A nanobody against a polymer-forming cytoskeletal protein from Tahibacter

A surface that mixes hydrocarbon, bare backbone and charge asks several things of a binder at once. Nonpolar groups need a close fit, while polar groups that lose their water need new partners. This site on a polymer-forming cytoskeletal protein from Tahibacter poses that problem across a set of strands and neighboring loops.

Target sequence: MFNSKKSPAQEPLGSPTVIARGTTIRGDLTFSGAMFLEGRIEGTVRAEGDDASFTQTSQGVVHGEIQAPSIVLNGEVHGDVHASERLQLGEGARVEGNIFYKVLQMDAGARVNGKMVHQTEAPKRLTAPGVNTSAAAAEPA

Starting nanobody: EVQLVESGGGLVQAGESLRLSCAASGSTGIISWAGWYRQPPGKQREGVAAILLSGSTRYAESVKGRFAISKANAKNTVYLQMNSLRPEDTAVYYCKVLNIEGLYWGQGTQVTVSS

Folding the sequences together gives this model.
Amino acid sequence: MFNSKKSPAQEPLGSPTVIARGTTIRGDLTFSGAMFLEGRIEGTVRAEGDDASFTQTSQGVVHGEIQAPSIVLNGEVHGDVHASERLQLGEGARVEGNIFYKVLQMDAGARVNGKMVHQTEAPKRLTAPGVNTSAAAAEPA
Amino acid sequence: EVQLVESGGGLVQAGESLRLSCAASGSTGIISWAGWYRQPPGKQREGVAAILLSGSTRYAESVKGRFAISKANAKNTVYLQMNSLRPEDTAVYYCKVLNIEGLYWGQGTQVTVSS
Repeated sequence: MFNSKKSPAQEPLGSPTVIARGTTIRGDLTFSGAMFLEGRIEGTVRAEGDDASFTQTSQGVVHGEIQAPSIVLNGEVHGDVHASERLQLGEGARVEGNIFYKVLQMDAGARVNGKMVHQTEAPKRLTAPGVNTSAAAAEPA
Repeated sequence: EVQLVESGGGLVQAGESLRLSCAASGSTGIISWAGWYRQPPGKQREGVAAILLSGSTRYAESVKGRFAISKANAKNTVYLQMNSLRPEDTAVYYCKVLNIEGLYWGQGTQVTVSS
């Protein structure tokens, strides 16, 4: 299958791809759209597309890396998490590894054993600038 | 436990509008994805509209331009505005919501469009 998806395009209207409880995937996985994990993945999970999101319930387990624009975790992760836009950690989240994010929302009870690395990408990062910056005005949100 | 409560269905004439709501009670999380599905009489359930965490929306061709999905995270509610209804839109409509606690279905609400 490739891009054309021909028809098969009975594609579910952006419906989440579901990896149900009891399913284990060993190997690397790429996906687009929304992915929902209740099972286990042992390998790298990588999203394609700027709108992609990965959501893991408390039953889900990942041993490996996760890379996506938006990531929502509520279960066990052993490996690094790269959320290029937003990372949410629910109270059941347990991450053994480093997390990389632009925006982080971390609920009470979430646990991370590793580095938490905030990333920003503004051309003015190097700013220093100048003048001033004005820090006040440059405060990120 | 999260429970989805749908409302807004009913009987209308062709050409009229309805707005469906789907409220997630018991949930405190952001809606990661939501969709509306429908099952016409005697047919298989089919997807109608979806909205992603980013706010991007997707629609079935048969409803594009007539239906609009939206969400209000502060109220944990998903909406489907249905305009220019046709008899073939008659179906039971179901919402489906993904949040940090899981993936849930509503119980369904009947929409009947008469000629």

Numbering runs sequentially along each chain and follows no antibody convention. Each trial makes its swaps on the template, the best design so far. Every structure, and every gain, loss or lack of change, is computed rather than measured.

Trial 1 is W33V/L52Y. In the binder's CDR1, Trp33 hydrogen-bonds to the target's Gly14 backbone and lies against Ser15, Pro16 and Ala34, while Leu52 in CDR2 touches target Asp51. The pair is predicted to destabilize the complex greatly. No reliable pose emerges, perhaps because valine offers neither the indole's breadth nor its donor.

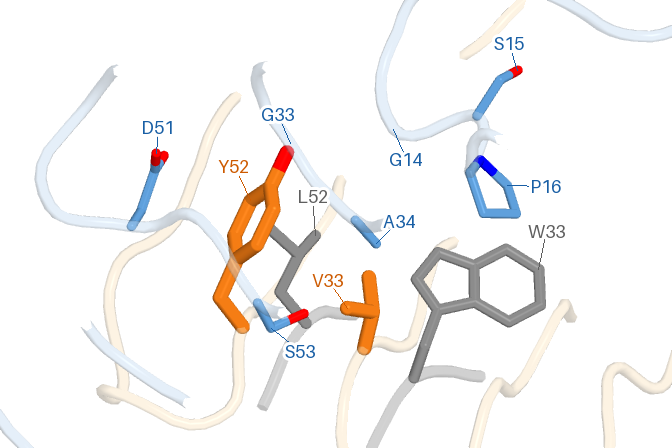
W33V/L52Y near target Gly14, Pro16 and Asp51, with old side chains gray, new ones orange and target residues blue. Here and below, any dashes link polar atoms that lie close in one sampled model; the text goes by what most predictions agree on, which may be fewer bonds.

Trial 2, S54E/N99P, replaces residues that only graze target Asp51 and Thr55, respectively. Strong destabilization is predicted, and the binder cannot be placed with confidence. Glutamate may repel Asp51, or proline may distort CDR3.

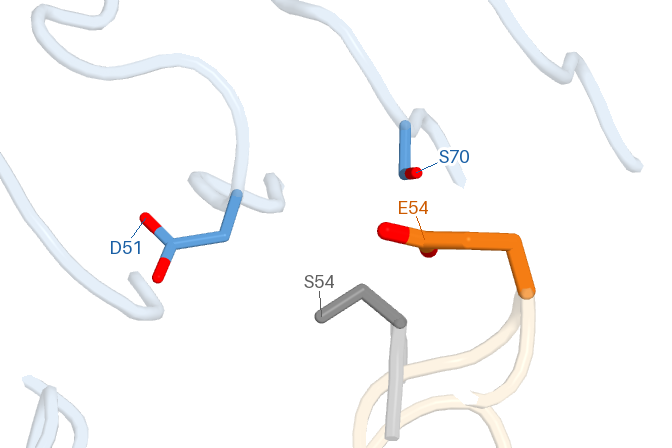
S54E beside target Asp51 and Ser70.

In trial 3, L53I/S54I, the old leucine rests on target Ser70 and the serine brushes Asp51. These swaps are predicted to stabilize the complex and enter the template. Binder Ile53 reaches target Ser53 as well as Ser70, and Ile54 lies against target Asp50 and Asp51. Fuller packing probably explains the gain.

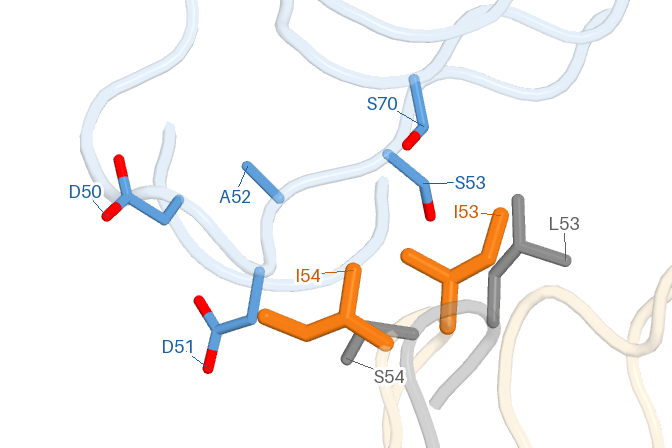
L53I/S54I with target Asp50, Asp51, Ser53 and Ser70.

Trial 4 is A50S/I54R/Y59F. Binder Ala50 touches target Leu13, Tyr59 skims it, and Ile54 adjoins the two aspartates. The set is predicted to stabilize the complex and is carried forward. Ser50 hydrogen-bonds to the target's Leu13 backbone, Arg54 forms a salt bridge with target Glu85, and Phe59 stays peripheral. The binder's backbone from Ile53 to Ser56 now hydrogen-bonds to target Asp51. Backbone amides suit a carboxylate, so this polar network is a likely source of the benefit.

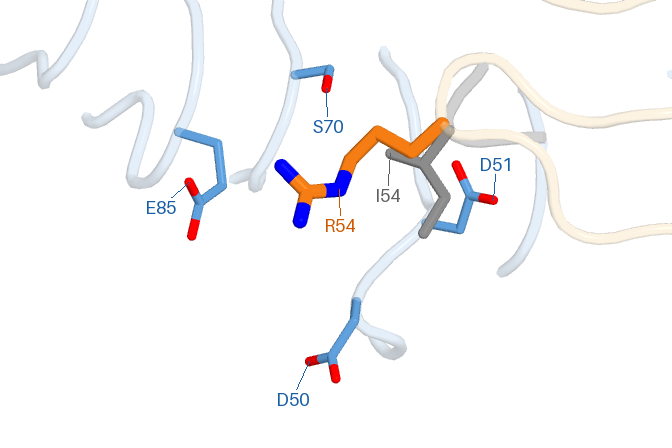
I54R among target Asp50, Asp51 and Glu85.

Trial 5, I100L/E101Y, alters CDR3, where Ile100 contacts target Val72, Asn74 and Gln88, and Glu101 scarcely reaches target Thr57. The prediction is a more stable complex, and both swaps join the template. Leu100 keeps only Asn74, but Tyr101 lies against target Glu91 and hydrogen-bonds to it. Trading an acid for a neutral donor plausibly suits this acidic loop.

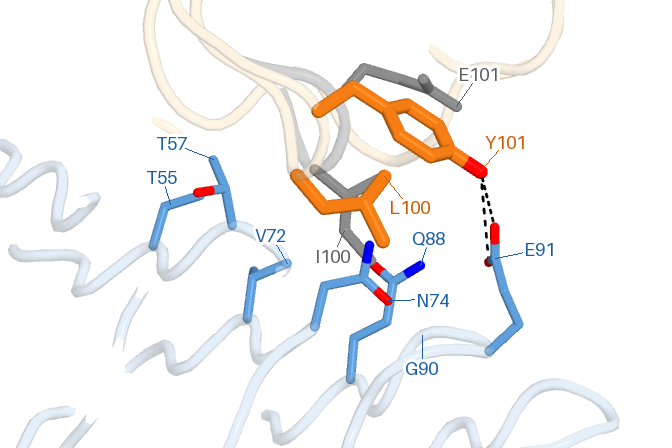
I100L/E101Y near target Val72, Asn74 and Glu91.

Trial 6 is L52F/G102L. Binder Leu52 sits against target Gly33 and Asp51, and Gly102 grazes target Phe36 and Thr57. Together the swaps are predicted to destabilize the complex severely. Phe52 adds target Gly14, yet binder Tyr101 loses Glu91, suggesting that extra bulk disturbs the wider fit.

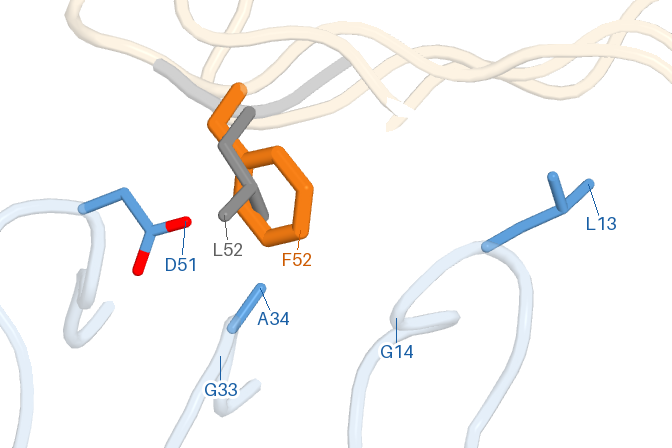
L52F beside target Gly14, Gly33 and Asp51.

Trial 7, L98Q/Y101F, changes the leucine covering target Pro16, Phe36 and Thr55 and the tyrosine bonded to Glu91. A large loss of stability is predicted. Gln98 gives up Thr55, and Phe101 leaves Glu91. An amide in nonpolar surroundings and a missing hydroxyl could both be costly.

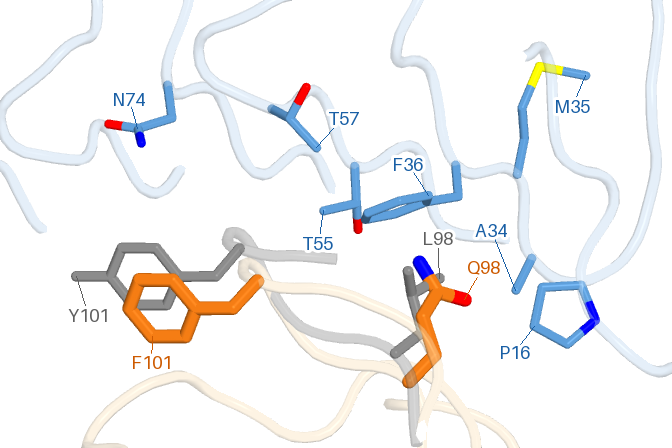
L98Q/Y101F with target Pro16, Phe36 and Thr55.

Trial 8, S50F/R54K/L100E, replaces the partners of target Leu13, Glu85 and Asn74, respectively. It is predicted to destabilize the complex. Lys54 keeps the salt bridge and Glu100 meets target Gln88, but the binder shifts and loses hydrogen bonds, including those to target Leu13 and Thr55. The ring at binder position 50 may force that movement.

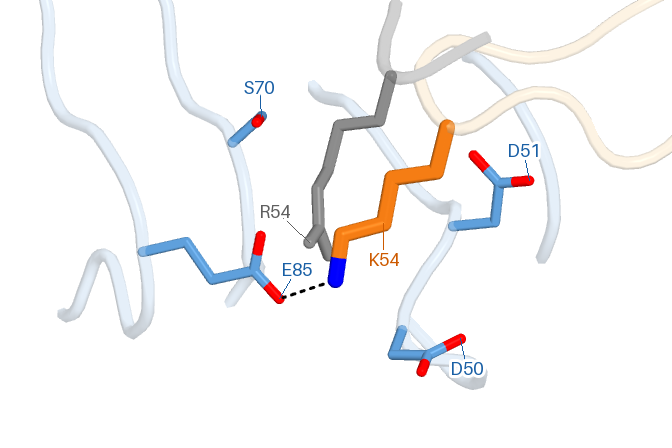
R54K near target Asp51 and Glu85.

In trial 9, W33T/L100V/Y101Q, the outgoing residues engage the target's Gly14 loop, Asn74 and Glu91. The combination is predicted to destabilize the complex sharply. With no trustworthy pose, the loss of both aromatic donors is only a plausible cause.

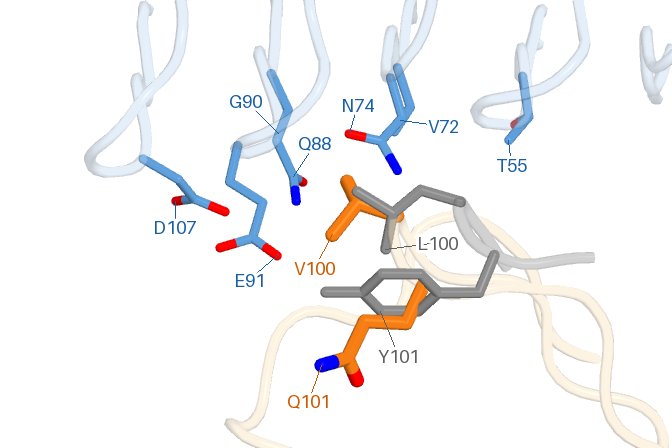
L100V/Y101Q near target Asn74 and Glu91.

Trial 10, W33H/L98Y, changes two residues that share target Pro16. The complex is predicted to be much less stable. His33 preserves the bond to target Gly14, while Tyr98 trades target Thr55 for Val18, and binder Leu103 loses target Phe36. Shape appears to matter here even when the hydrogen bond survives.

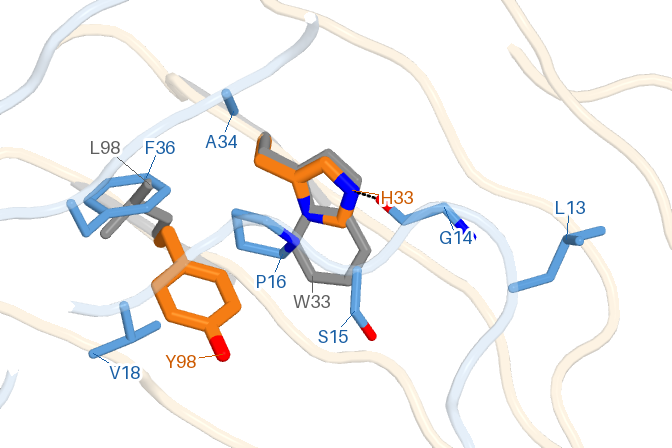
W33H/L98Y around target Gly14, Pro16, Val18 and Phe36.

Trial 11 is I30Y/Y101W. Binder Ile30 spans target Arg86 and Gln88, and Tyr101 holds target Glu91. The swaps are predicted to destabilize the complex. Tyr30 retains only Arg86, and Trp101 touches Glu91 without a hydrogen bond, possibly because its donor is differently placed.

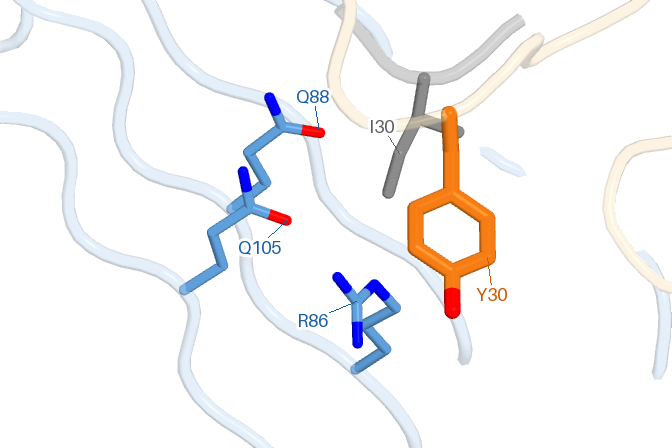
I30Y beside target Arg86 and Gln88.

Trial 12, G55P/Y101G, replaces residues that hydrogen-bond to target Asp51 and Glu91. The predicted destabilization is large. Both bonds vanish, and binder Arg54 also releases Asp51, although Arg58 gains a salt bridge to it. Proline lacks an amide hydrogen and probably disrupts the backbone network, while glycine has nothing with which to reach Glu91.

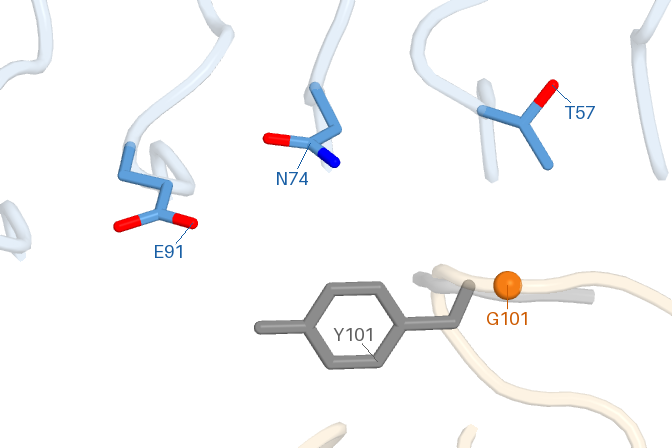
Y101G with target Thr57, Asn74 and Glu91.

Trial 13 is L52M/Y101D/L103F. Binder Leu52 contacts target Gly33 and Asp51, Tyr101 contacts Glu91, and Leu103 contacts Phe36. Lower stability is predicted. Met52 keeps its partners and Phe103 adds target Pro16 and Val18, but Asp101 loses Glu91. A short acid seems a poor match for that carboxylate.

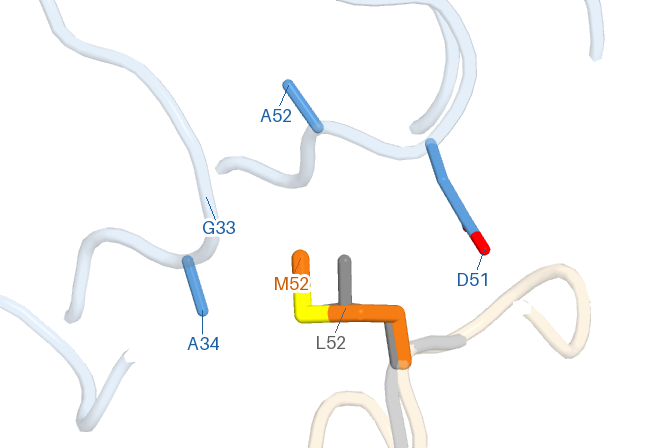
L52M against target Gly33 and Asp51.

In trial 14, R54K/R58Y/G102T, the arginines meet target Glu85 and Leu13, respectively, and the glycine skims Phe36 and Thr57. The set is predicted to destabilize the complex greatly. Lys54 retains the salt bridge but loses the backbone bond to target Asp51. Tyr58 adds target Gly14, the pose moves, and binder Ser32 loses its bond to target Thr55. Conserving charge is apparently not enough to conserve the fit.

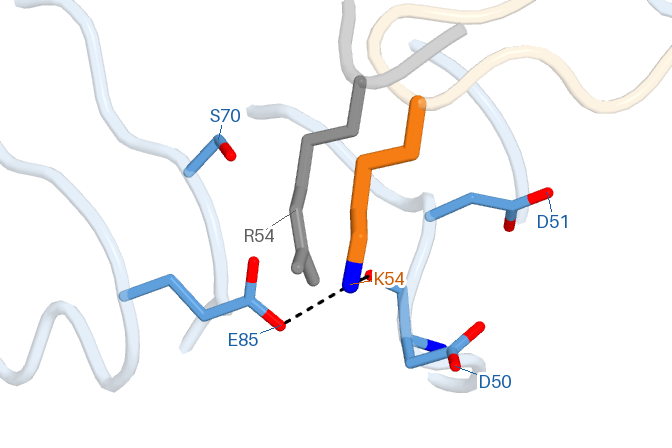
R54K among target Asp50, Asp51 and Glu85.

Trial 15, R54S/F59Y, restores two starting residues, replacing the arginine on target Asp51 and Glu85 and the phenylalanine near Leu13. The reversal is predicted to destabilize the complex. The salt bridge disappears, along with the backbone bonds from binder positions 54 to 56 to Asp51. Since position 59 remains marginal, losing arginine is the likelier cause.

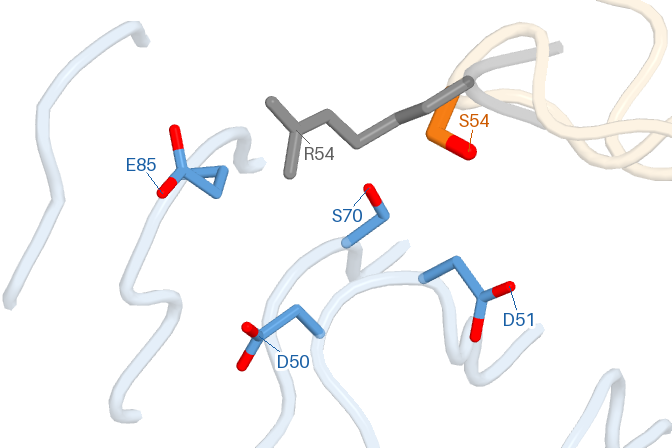
R54S near target Asp51 and Glu85.

Trial 16, S32K/L52I, exchanges the serine bonded to target Thr55 and the leucine on Gly33 and Asp51. Predicted stability falls steeply, and no dependable pose is found. Lysine may be too long for the space, or isoleucine's branch may crowd its neighbors.

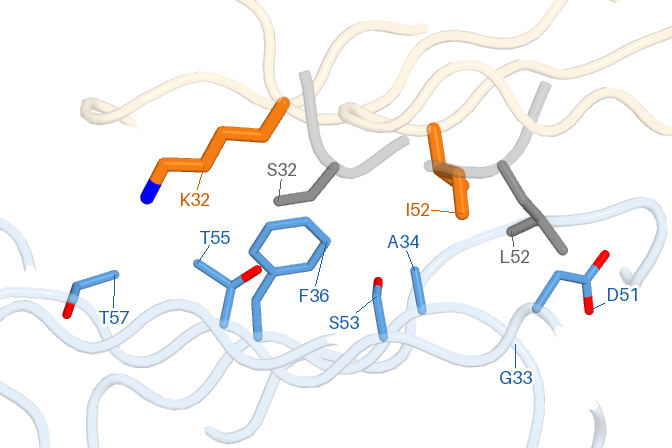
S32K/L52I with target Gly33, Asp51 and Thr55.

In trial 17, S50Y/L103F, the old residues engage target Leu13 and Phe36. The pair is predicted to destabilize the complex. Tyr50 touches Leu13 without the backbone bond, binder Trp33 loses its bond to target Gly14, and Phe103 leaves Phe36 for target Val18. A ring at position 50 may displace the target loop.

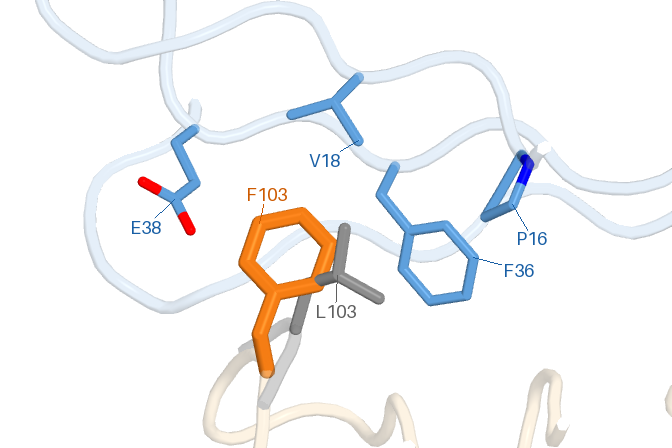
L103F near target Pro16, Val18 and Phe36.

Trial 18, L98Y/G102N/L103V, changes both leucines resting on target Phe36 and the glycine that brushes it. Severe destabilization is predicted. No reliable pose is available to explain it, though disturbed nonpolar packing is a reasonable guess.

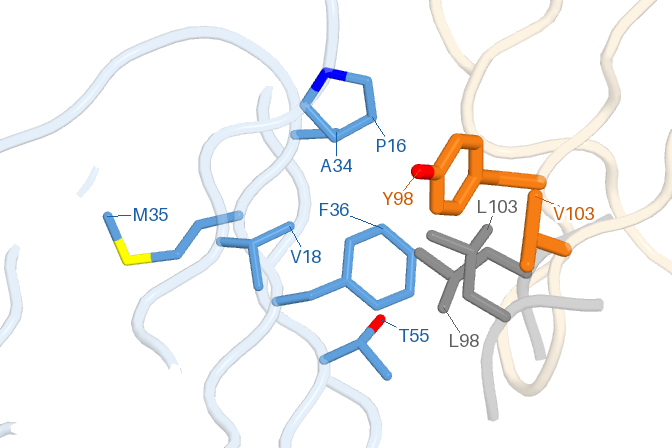
L98Y/L103V around target Pro16, Phe36 and Thr55.

The best design is the template from trial 5, carrying A50S/L53I/S54R/Y59F/I100L/E101Y. Its interface is modelled with confidence, and its complex is predicted to be far more stable than the starting one.

Final nanobody: EVQLVESGGGLVQAGESLRLSCAASGSTGIISWAGWYRQPPGKQREGVASILIRGSTRFAESVKGRFAISKANAKNTVYLQMNSLRPEDTAVYYCKVLNLYGLYWGQGTQVTVSS

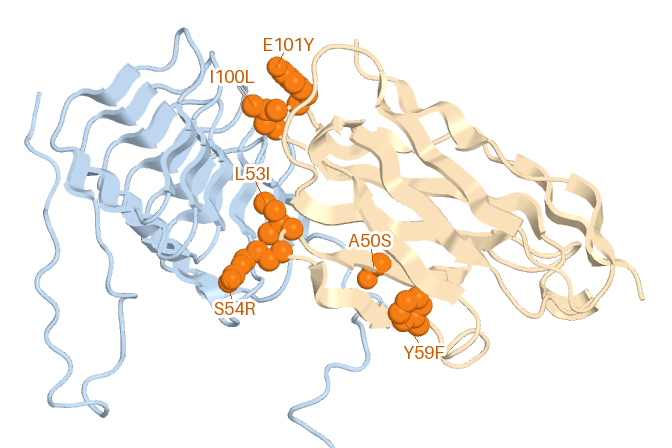
The whole final complex, with the target pale blue, the binder pale orange and side chains that differ from the start as orange spheres.

The predictions favor a closely fitted nonpolar center, with binder Trp33, Leu98 and Leu103 covering the patch formed by target Pro16, Ala34 and Phe36. Aliphatic side chains at binder positions 30, 52, 53 and 100 extend the packing. Small hydroxyl groups, on Ser32 and Ser50, suit target Thr55 and the Leu13 backbone. For the target's acids, the favored partners are Arg54 at Glu85, Tyr101 at Glu91, and a CDR2 backbone, including Gly55, that cradles Asp51.

The predictions disfavor aromatic bulk at binder positions 50, 52 and 98, smaller residues at 33, proline at 55, and replacement of Arg54 or Tyr101. Because every trial combines swaps, these preferences for single positions are inferences. Across the trials, added contacts do not appear to repay the loss of well-placed hydrogen bonds.